The target is the UPF0738 protein BA_1211/GBAA_1211/BAS1118.

Target sequence: MQNKIQVKSVEKRENALIFCAENSEIEVKGLSARNHVLVDSDNLSFLYILENESSFIYVSIPHTCWEAMNNDVVMFVRVNDIEMELEGLKEEVEYLVENIEGNANYGEELVTAVEKVFL

Starting binder sequence: QNYSDKDLAMMVIVDDIQFPVMIIDGGMYIYDGRELVVAKEANFDIDPHERAEELAREWLASQ

Co-folded model of the target and the binder:
Amino acid sequence: MQNKIQVKSVEKRENALIFCAENSEIEVKGLSARNHVLVDSDNLSFLYILENESSFIYVSIPHTCWEAMNNDVVMFVRVNDIEMELEGLKEEVEYLVENIEGNANYGEELVTAVEKVFL
Amino acid sequence: QNYSDKDLAMMVIVDDIQFPVMIIDGGMYIYDGRELVVAKEANFDIDPHERAEELAREWLASQ
């Protein structure tokens, strides 16, 4: 079972960042942004939540792609040649980084990775 | 207590099922999809990731 859109790389445009994801069988049309981010400590990733009427779909952004988020530009995911804005992603990550700082509950490896990139 | 009582927003995976987990104001809340399936007082003597996995597994076994 796969409710995950896996980001593999980031493409920088003049005024935007595009998180480039693996092709997926998930129907992307009709998904809406929930403006929430969770931590996936096991994969050192942030999960941006998208939803439809029945389920959550997670855009997984691994730590190798986080540095680009330090830019103040609009952020999109591209999956199956469809680009979708990840509204509020930067703001949610900023709040989450504040919560992670000094919070060993997320796991030492995750905390270290966050500190390296954002702090 | 052995673990921080700070709020938490994380994912745990049990039996290939994704469970969002929140700790808010000392409560642990676990979701299956959009449905809240576990709501319990948090226990800060236990690793919250391990505790959430345990609770999610117990809920799955009860289905």

All structures and outcomes described here are predictions from a structural model, plausible but never verified by measurement.

## Candidate 1: Met11→Ala and Ile13→Thr

Both mutations lay in the binder's first strand. Met11 made a backbone hydrogen bond with target Val39 and rested its side chain against target Leu47 and Tyr58, while Ile13 had no lasting contact with the target.

The calculation favored the pair, and this candidate became the parent, the design on which further mutations were made. Ala11 kept the backbone bond but gave up the side-chain packing. Elsewhere, binder Tyr3, Met10 and His49 gained contacts with target Asn105, Val39 and Asp42, respectively, and binder Met22 loosened from target Leu38. A smaller residue at position 11 may have let the binder settle differently, although neither mutation was tested alone.

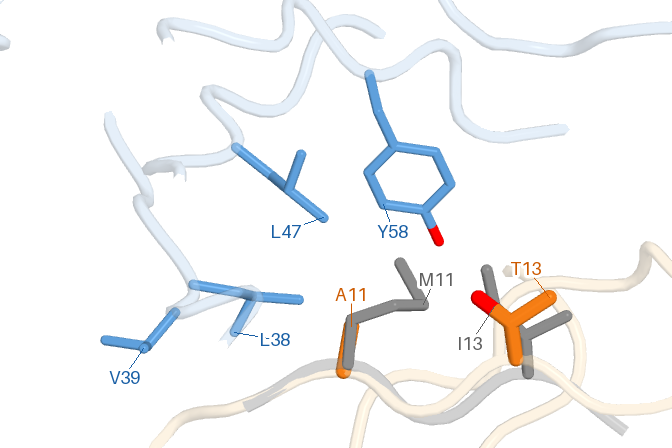
Met11→Ala and Ile13→Thr, with old side chains in gray, new ones in orange, and target Leu38, Val39, Leu47 and Tyr58 in blue. These views use one predicted model apiece and draw its polar contacts as dashes; the text goes by what most predictions agree on, which may be fewer bonds.

## Candidate 2: Leu8→Phe and Arg34→Tyr

Binder Leu8, in the first strand, lay against target Asn105 and Tyr106. Binder Arg34, in a loop, formed a salt bridge with target Glu51 and touched target Phe56, though it sat near the target's own Arg34.

Together the mutations were predicted to destabilize the complex severely, and the parent was kept. The binder could not be placed reliably, so no new contacts explain the result. Crowding at position 8 and loss of the salt bridge are both possible causes.

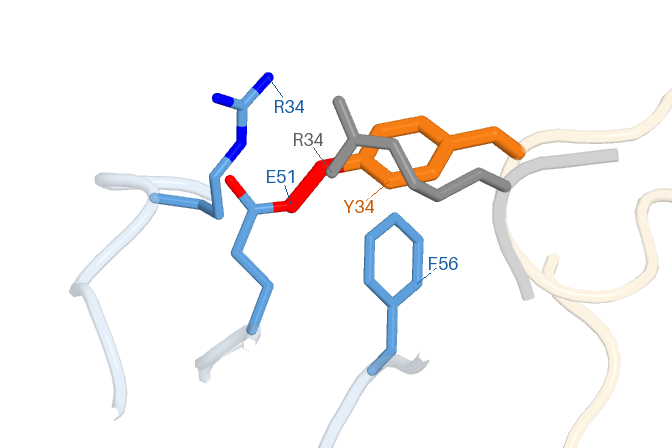
Binder Arg34→Tyr, shown with target Arg34, Glu51 and Phe56.

## Candidate 3: Tyr3→Thr and Ala11→Ser

Tyr3, in the binder's N-terminal loop, leaned on target Asn105, and Ala11 paired its backbone with target Val39.

This candidate was strongly disfavored by the calculation and was dropped. Its binding position was too uncertain to interpret. Serine may have put a hydroxyl in greasy surroundings, or the lost aromatic ring may have mattered, but the two effects cannot be separated.

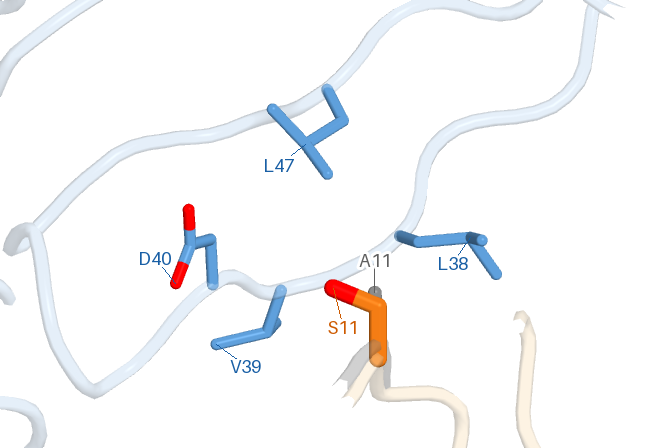
Ala11→Ser laid onto the parent's pose, with target Leu38, Val39, Asp40 and Leu47.

## Candidate 4: Ala9→Arg

Ala9, in the binder's first strand, engaged the target through its backbone alone, hydrogen bonding to Val39 and Tyr106.

Arginine was predicted to stabilize the complex and was carried forward. Both backbone bonds survived. The new side chain lay along target Tyr95 and Leu96, formed a salt bridge with target Glu92, and donated a hydrogen bond to the backbone of target Val37. The site probably suits both parts of arginine, with a nonpolar surface for its hydrocarbon stem and polar partners for its charged tip.

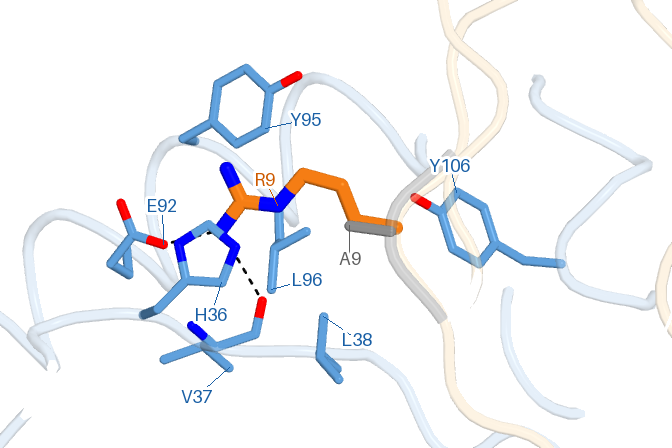
Ala9→Arg among target residues including Val37, Glu92, Tyr95 and Leu96.

## Candidate 5: Arg9→Pro

Proline replaced the binder arginine that reached target Glu92, Tyr95 and Leu96 and paired its backbone with target Val39.

The calculation disfavored this by a wide margin, so Arg9 stayed. No dependable bound structure emerged. Proline lacks an amide hydrogen and fits poorly within a strand, so it probably disrupted the backbone pairing as well as removing arginine's side-chain contacts.

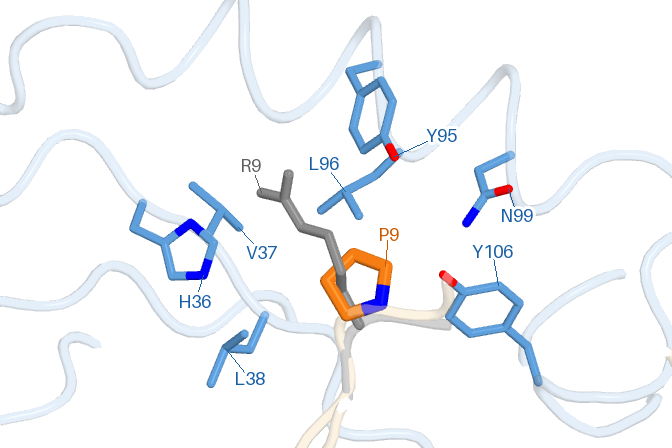
Arg9→Pro, with target His36, Val37, Tyr95, Leu96 and their neighbors.

## Candidate 6: Met22→Tyr

In the parent, Met22 of the binder's second strand only grazed target His36 and Leu38.

The mutation was favored by the calculation, giving a new parent. Tyr22 hydrogen bonded to His36 and settled against Leu38. A rigid ring bearing a hydroxyl seems well matched to a patch where a greasy side chain and a polar one lie together.

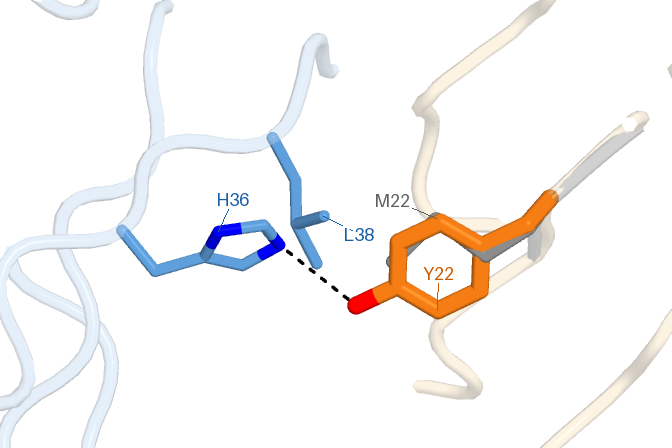
Met22→Tyr beside target His36 and Leu38.

## Candidate 7: Glu53→Asn

Glu53, on the binder's helix, held its negative charge close to that of target Asp42.

Predicted stability was essentially unchanged, and the mutation was not adopted. Asn53 had no persistent target contact. Binder His49 packed against Asp42, while binder Gln18 lost touch with target Met1. The repulsion may have cost little to begin with, as is common for charges exposed to water.

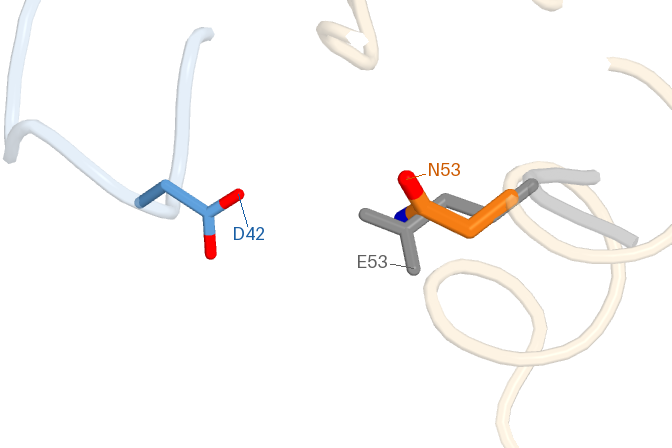
Binder Glu53→Asn, shown with target Asp42.

## Candidate 8: Arg9→Met and Pro20→Met

Binder Arg9 by now hydrogen bonded to target His36 in addition to its earlier partners. Pro20, in the binder's second strand, rested on target Leu38.

The double mutation was predicted to destabilize the complex and was set aside. Met9 preserved the backbone bonds and the packing on target Tyr95 and Leu96, but lost the polar links to target His36, Val37 and Glu92. Met20 touched Leu38 and target Phe56, while binder Ala11 slipped off Leu38. The missing charged tip is a likely cause, though position 20 may have contributed.

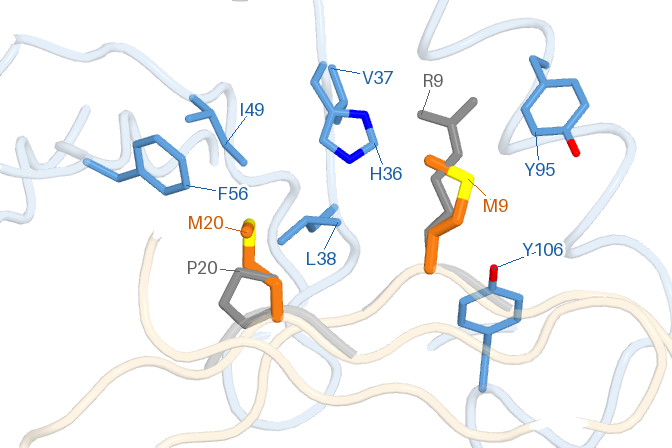
Arg9→Met and Pro20→Met, with target residues including His36, Leu38, Phe56 and Tyr95.

## Candidate 9: Lys6→Arg and Arg34→Glu

Two binder loop residues changed. Lys6 touched target Asn103 and bonded to the backbone of target Glu101. Arg34 engaged target Glu51, Phe56 and the Asn52 backbone.

The calculation had no clear preference, so the parent stood. Arg6 added hydrogen bonds to the target backbone at Glu98 and Asn99. Glu34 formed a salt bridge with target Arg34 but now faced the like charge of Glu51. Because the target presents both charges here, the reversal probably exchanged one attraction and one repulsion for another of each.

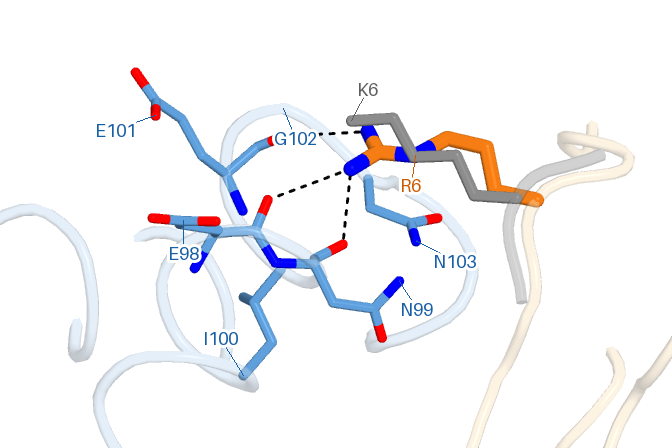
Lys6→Arg beside the target segment from Glu98 to Asn103.

## Candidate 10: Ser4→Tyr

Ser4, in the binder's N-terminal loop, touched target Asn103 and bonded through its backbone to target Asn105.

Tyrosine was neither favored nor disfavored by the calculation, and serine was retained. Tyr4 kept the backbone bond and moved its packing to target Ala104. The useful interaction here may be the backbone one, which either residue can supply.

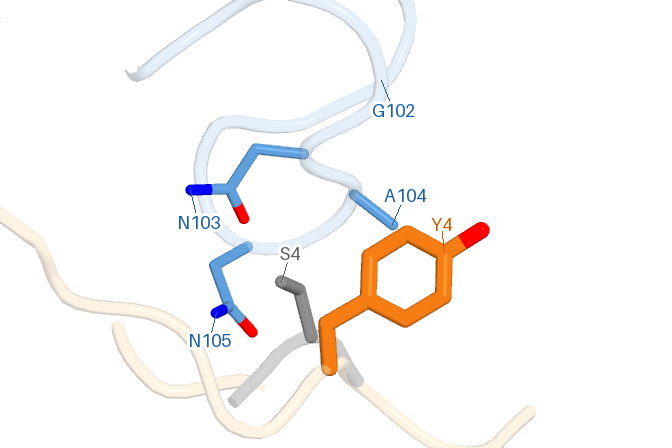
Ser4→Tyr with target Gly102, Asn103, Ala104 and Asn105.

## Candidate 11: Gln18→Trp

Gln18, in the binder's second strand, lay against target Met1 and Tyr58.

The mutation made little difference to predicted stability and was not carried forward. Trp18 kept both contacts, spread onto target Lys4, Asp40 and Leu47, and hydrogen bonded to the backbone of target Gln2. These contacts do not explain the flat result: a larger footprint need not mean stronger predicted binding.

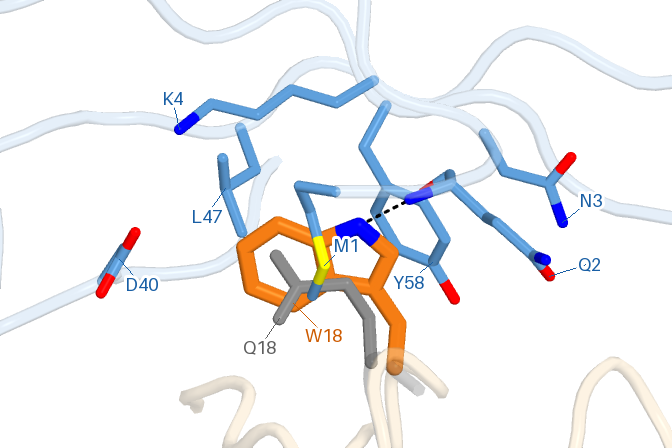
Gln18→Trp with the target's N-terminal residues and its Asp40, Leu47 and Tyr58.

## Candidate 12: Met10→Ile

Binder Met10, in the first strand, had its side chain against target Val39.

The candidate came out about level with the parent in the calculation, and methionine stayed. Ile10 touched target Tyr106 as well as Val39. Binder His49 switched its hydrogen bond from target Asp42 to target Ser41 and also met Tyr106. Either hydrophobic side chain appears adequate here.

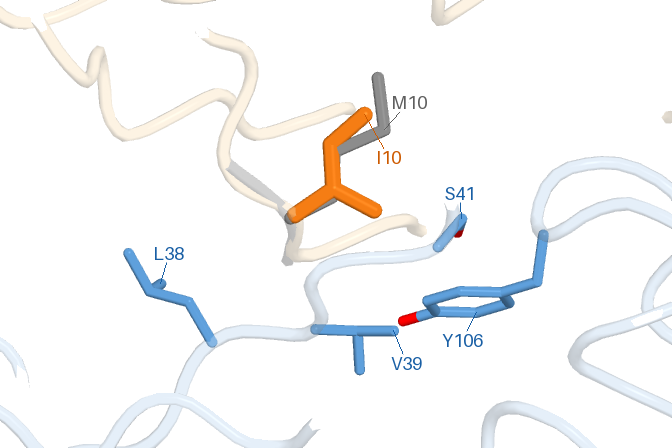
Met10→Ile with target Leu38, Val39, Ser41 and Tyr106.

## Candidate 13: Arg9→Leu

This mutation changed only binder Arg9, whose side chain linked target His36, Val37 and Glu92 while lying over target Tyr95 and Leu96.

Leucine was disfavored by the calculation, and arginine remained. Leu9 held the backbone bonds but reproduced none of the side-chain contacts, and binder Ala11 lost its contact with target Leu38. Backbone pairing and a greasy side chain apparently cannot substitute for arginine's reach and charge.

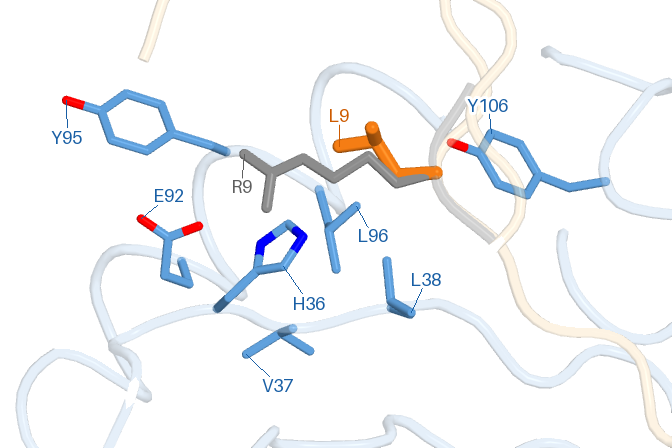
Arg9→Leu among target residues including His36, Glu92, Tyr95 and Leu96.

## Candidate 14: Leu8→Ser and Gln18→Ile

Leu8, in the binder's first strand, rested on target Asn105 and Tyr106. Gln18, in the second, touched target Met1 and Tyr58.

Predicted to stabilize the complex, the pair became part of the parent. Ser8 hydrogen bonded to target Asn103 and Asn105 while still touching Tyr106, and Ile18 lay against target Lys4 and Tyr58. Binder Met10 shifted from target Val39 to Asn105 and Tyr106, binder His49 traded target Asp42 for Ser41, and binder Arg9 lost its bond to target Val37.

A small hydroxyl plausibly suits the asparagine-rich target loop, and β-branched isoleucine suits a strand. Either mutation, or both, could account for the gain.

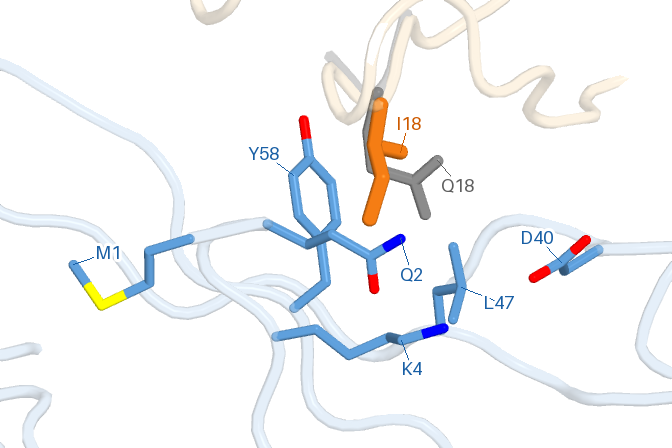
Gln18→Ile with target residues including Met1, Lys4, Leu47 and Tyr58.

## Candidate 15: Tyr3→Phe and Glu53→Ile

Binder Tyr3 now leaned from its loop onto target Ala104, and Glu53 on the binder's helix still lay near target Asp42.

The calculation was indifferent to the pair, and neither was kept. Phe3 maintained the Ala104 contact, while Ile53 only brushed Asp42. Binder His49 returned to Asp42, leaving target Ser41 and Tyr106. The tyrosine hydroxyl seems dispensable, and removing the like charge again brought no evident benefit.

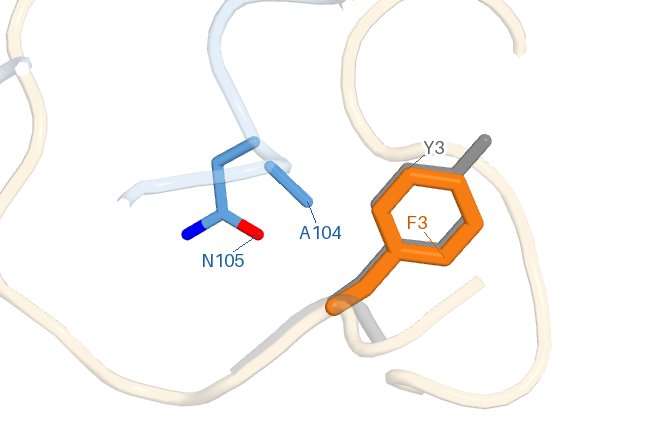
Tyr3→Phe beside target Ala104 and Asn105.

## Candidate 16: Tyr3→Ser and Arg9→Trp

These binder mutations removed the ring that touched target Ala104 and the charged group that bonded to target His36 and Glu92.

The calculation disfavored the combination, leaving the parent in place. Ser3 hardly reached the target. Trp9 retained the backbone bonds and covered target Tyr95, Leu96 and Asn99, but made neither of arginine's polar links. New contacts from binder Ser4 and Ile23 to target Asn103 and Asn105, respectively, did not make up the difference. The result fits a need for arginine's tip, although the loss of Tyr3 may share the blame.

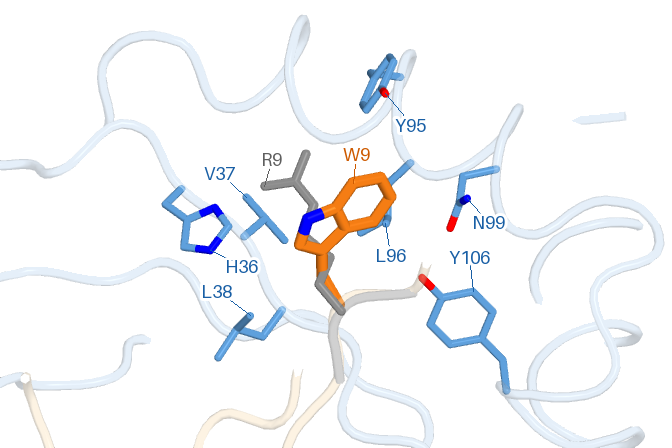
Arg9→Trp with target residues including His36, Tyr95, Leu96 and Asn99.

## Candidate 17: Gln1→Arg

Gln1, at the binder's N-terminus, made only glancing contact with target Ala104 and Glu108.

No appreciable change in stability was predicted, and glutamine was retained. Arg1 found no regular partner despite the nearby glutamate. The chain end is probably too mobile to hold a salt bridge.

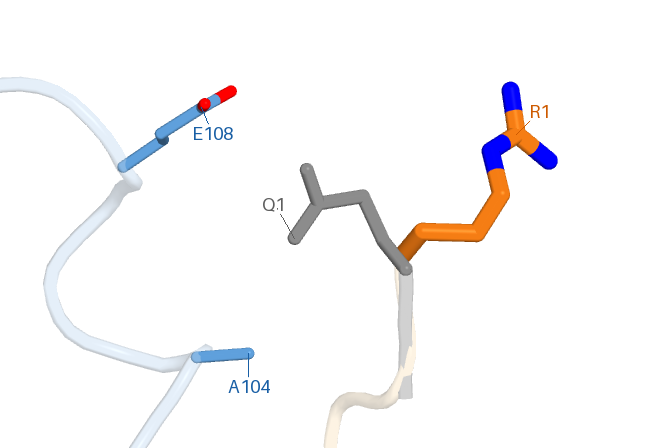
Gln1→Arg, shown with target Ala104 and Glu108.

## Candidate 18: Gly33→Tyr

Gly33, in a binder loop, lay just within reach of target Phe56.

This mutation was roughly neutral in the calculation and was not adopted. Tyr33 hydrogen bonded to target Glu51 and nestled against target Ser54, Ser55 and Phe56. Meanwhile, binder Arg34 lost its hold on Phe56 and on the backbone of target Asn52. The gains at one position were probably offset by the losses at its neighbor.

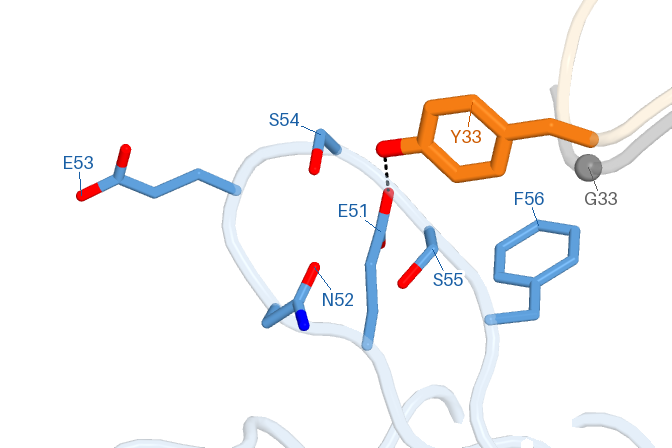
Gly33→Tyr beside the target segment from Glu51 to Phe56.

## The resulting design and the target's preferences

Candidate 14 was the best overall, and the calculation favored it strongly over the starting binder. It carried Leu8→Ser, Ala9→Arg, Met11→Ala, Ile13→Thr, Gln18→Ile and Met22→Tyr, and its interface was predicted with confidence.

Final binder sequence: QNYSDKDSRMAVTVDDIIFPVYIIDGGMYIYDGRELVVAKEANFDIDPHERAEELAREWLASQ

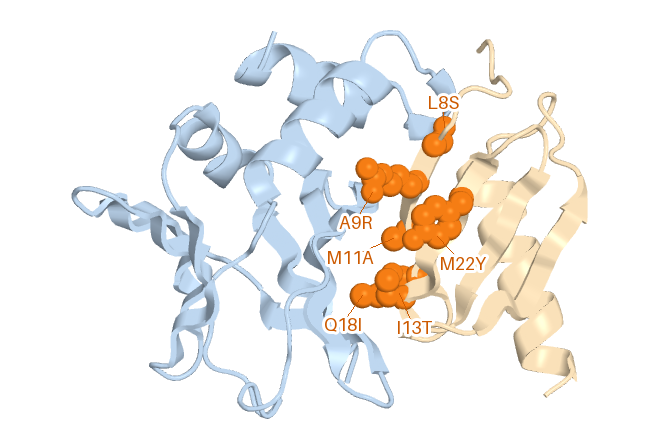
The whole final complex, with the target in pale blue, the binder in pale orange, and side chains that differ from the start as orange spheres.

The predictions favor a binder whose first strand pairs with target Val39 through the backbone at positions 9 and 11. The clearest side-chain preference is for arginine at position 9, where it crosses target Tyr95 and Leu96 and engages target Glu92 and His36. Tyrosine at binder position 22 is also supported by a single mutation, combining a bond to His36 with packing on target Leu38.

Evidence from paired mutations points to a small hydrogen-bonding residue at binder position 8, facing target Asn103 and Asn105, along with alanine at 11 and isoleucine at 18, the latter against target Tyr58. Position 10 accepts either methionine or isoleucine.

The predictions argue against proline above all at position 9, and against hydrophobic substitutes for its arginine. They also warn strongly against combining Phe8 with Tyr34, or Thr3 with Ser11, in the binder. Larger side chains at loop positions 1, 4 and 33, or removal of the charge at position 53, are expected to bring little.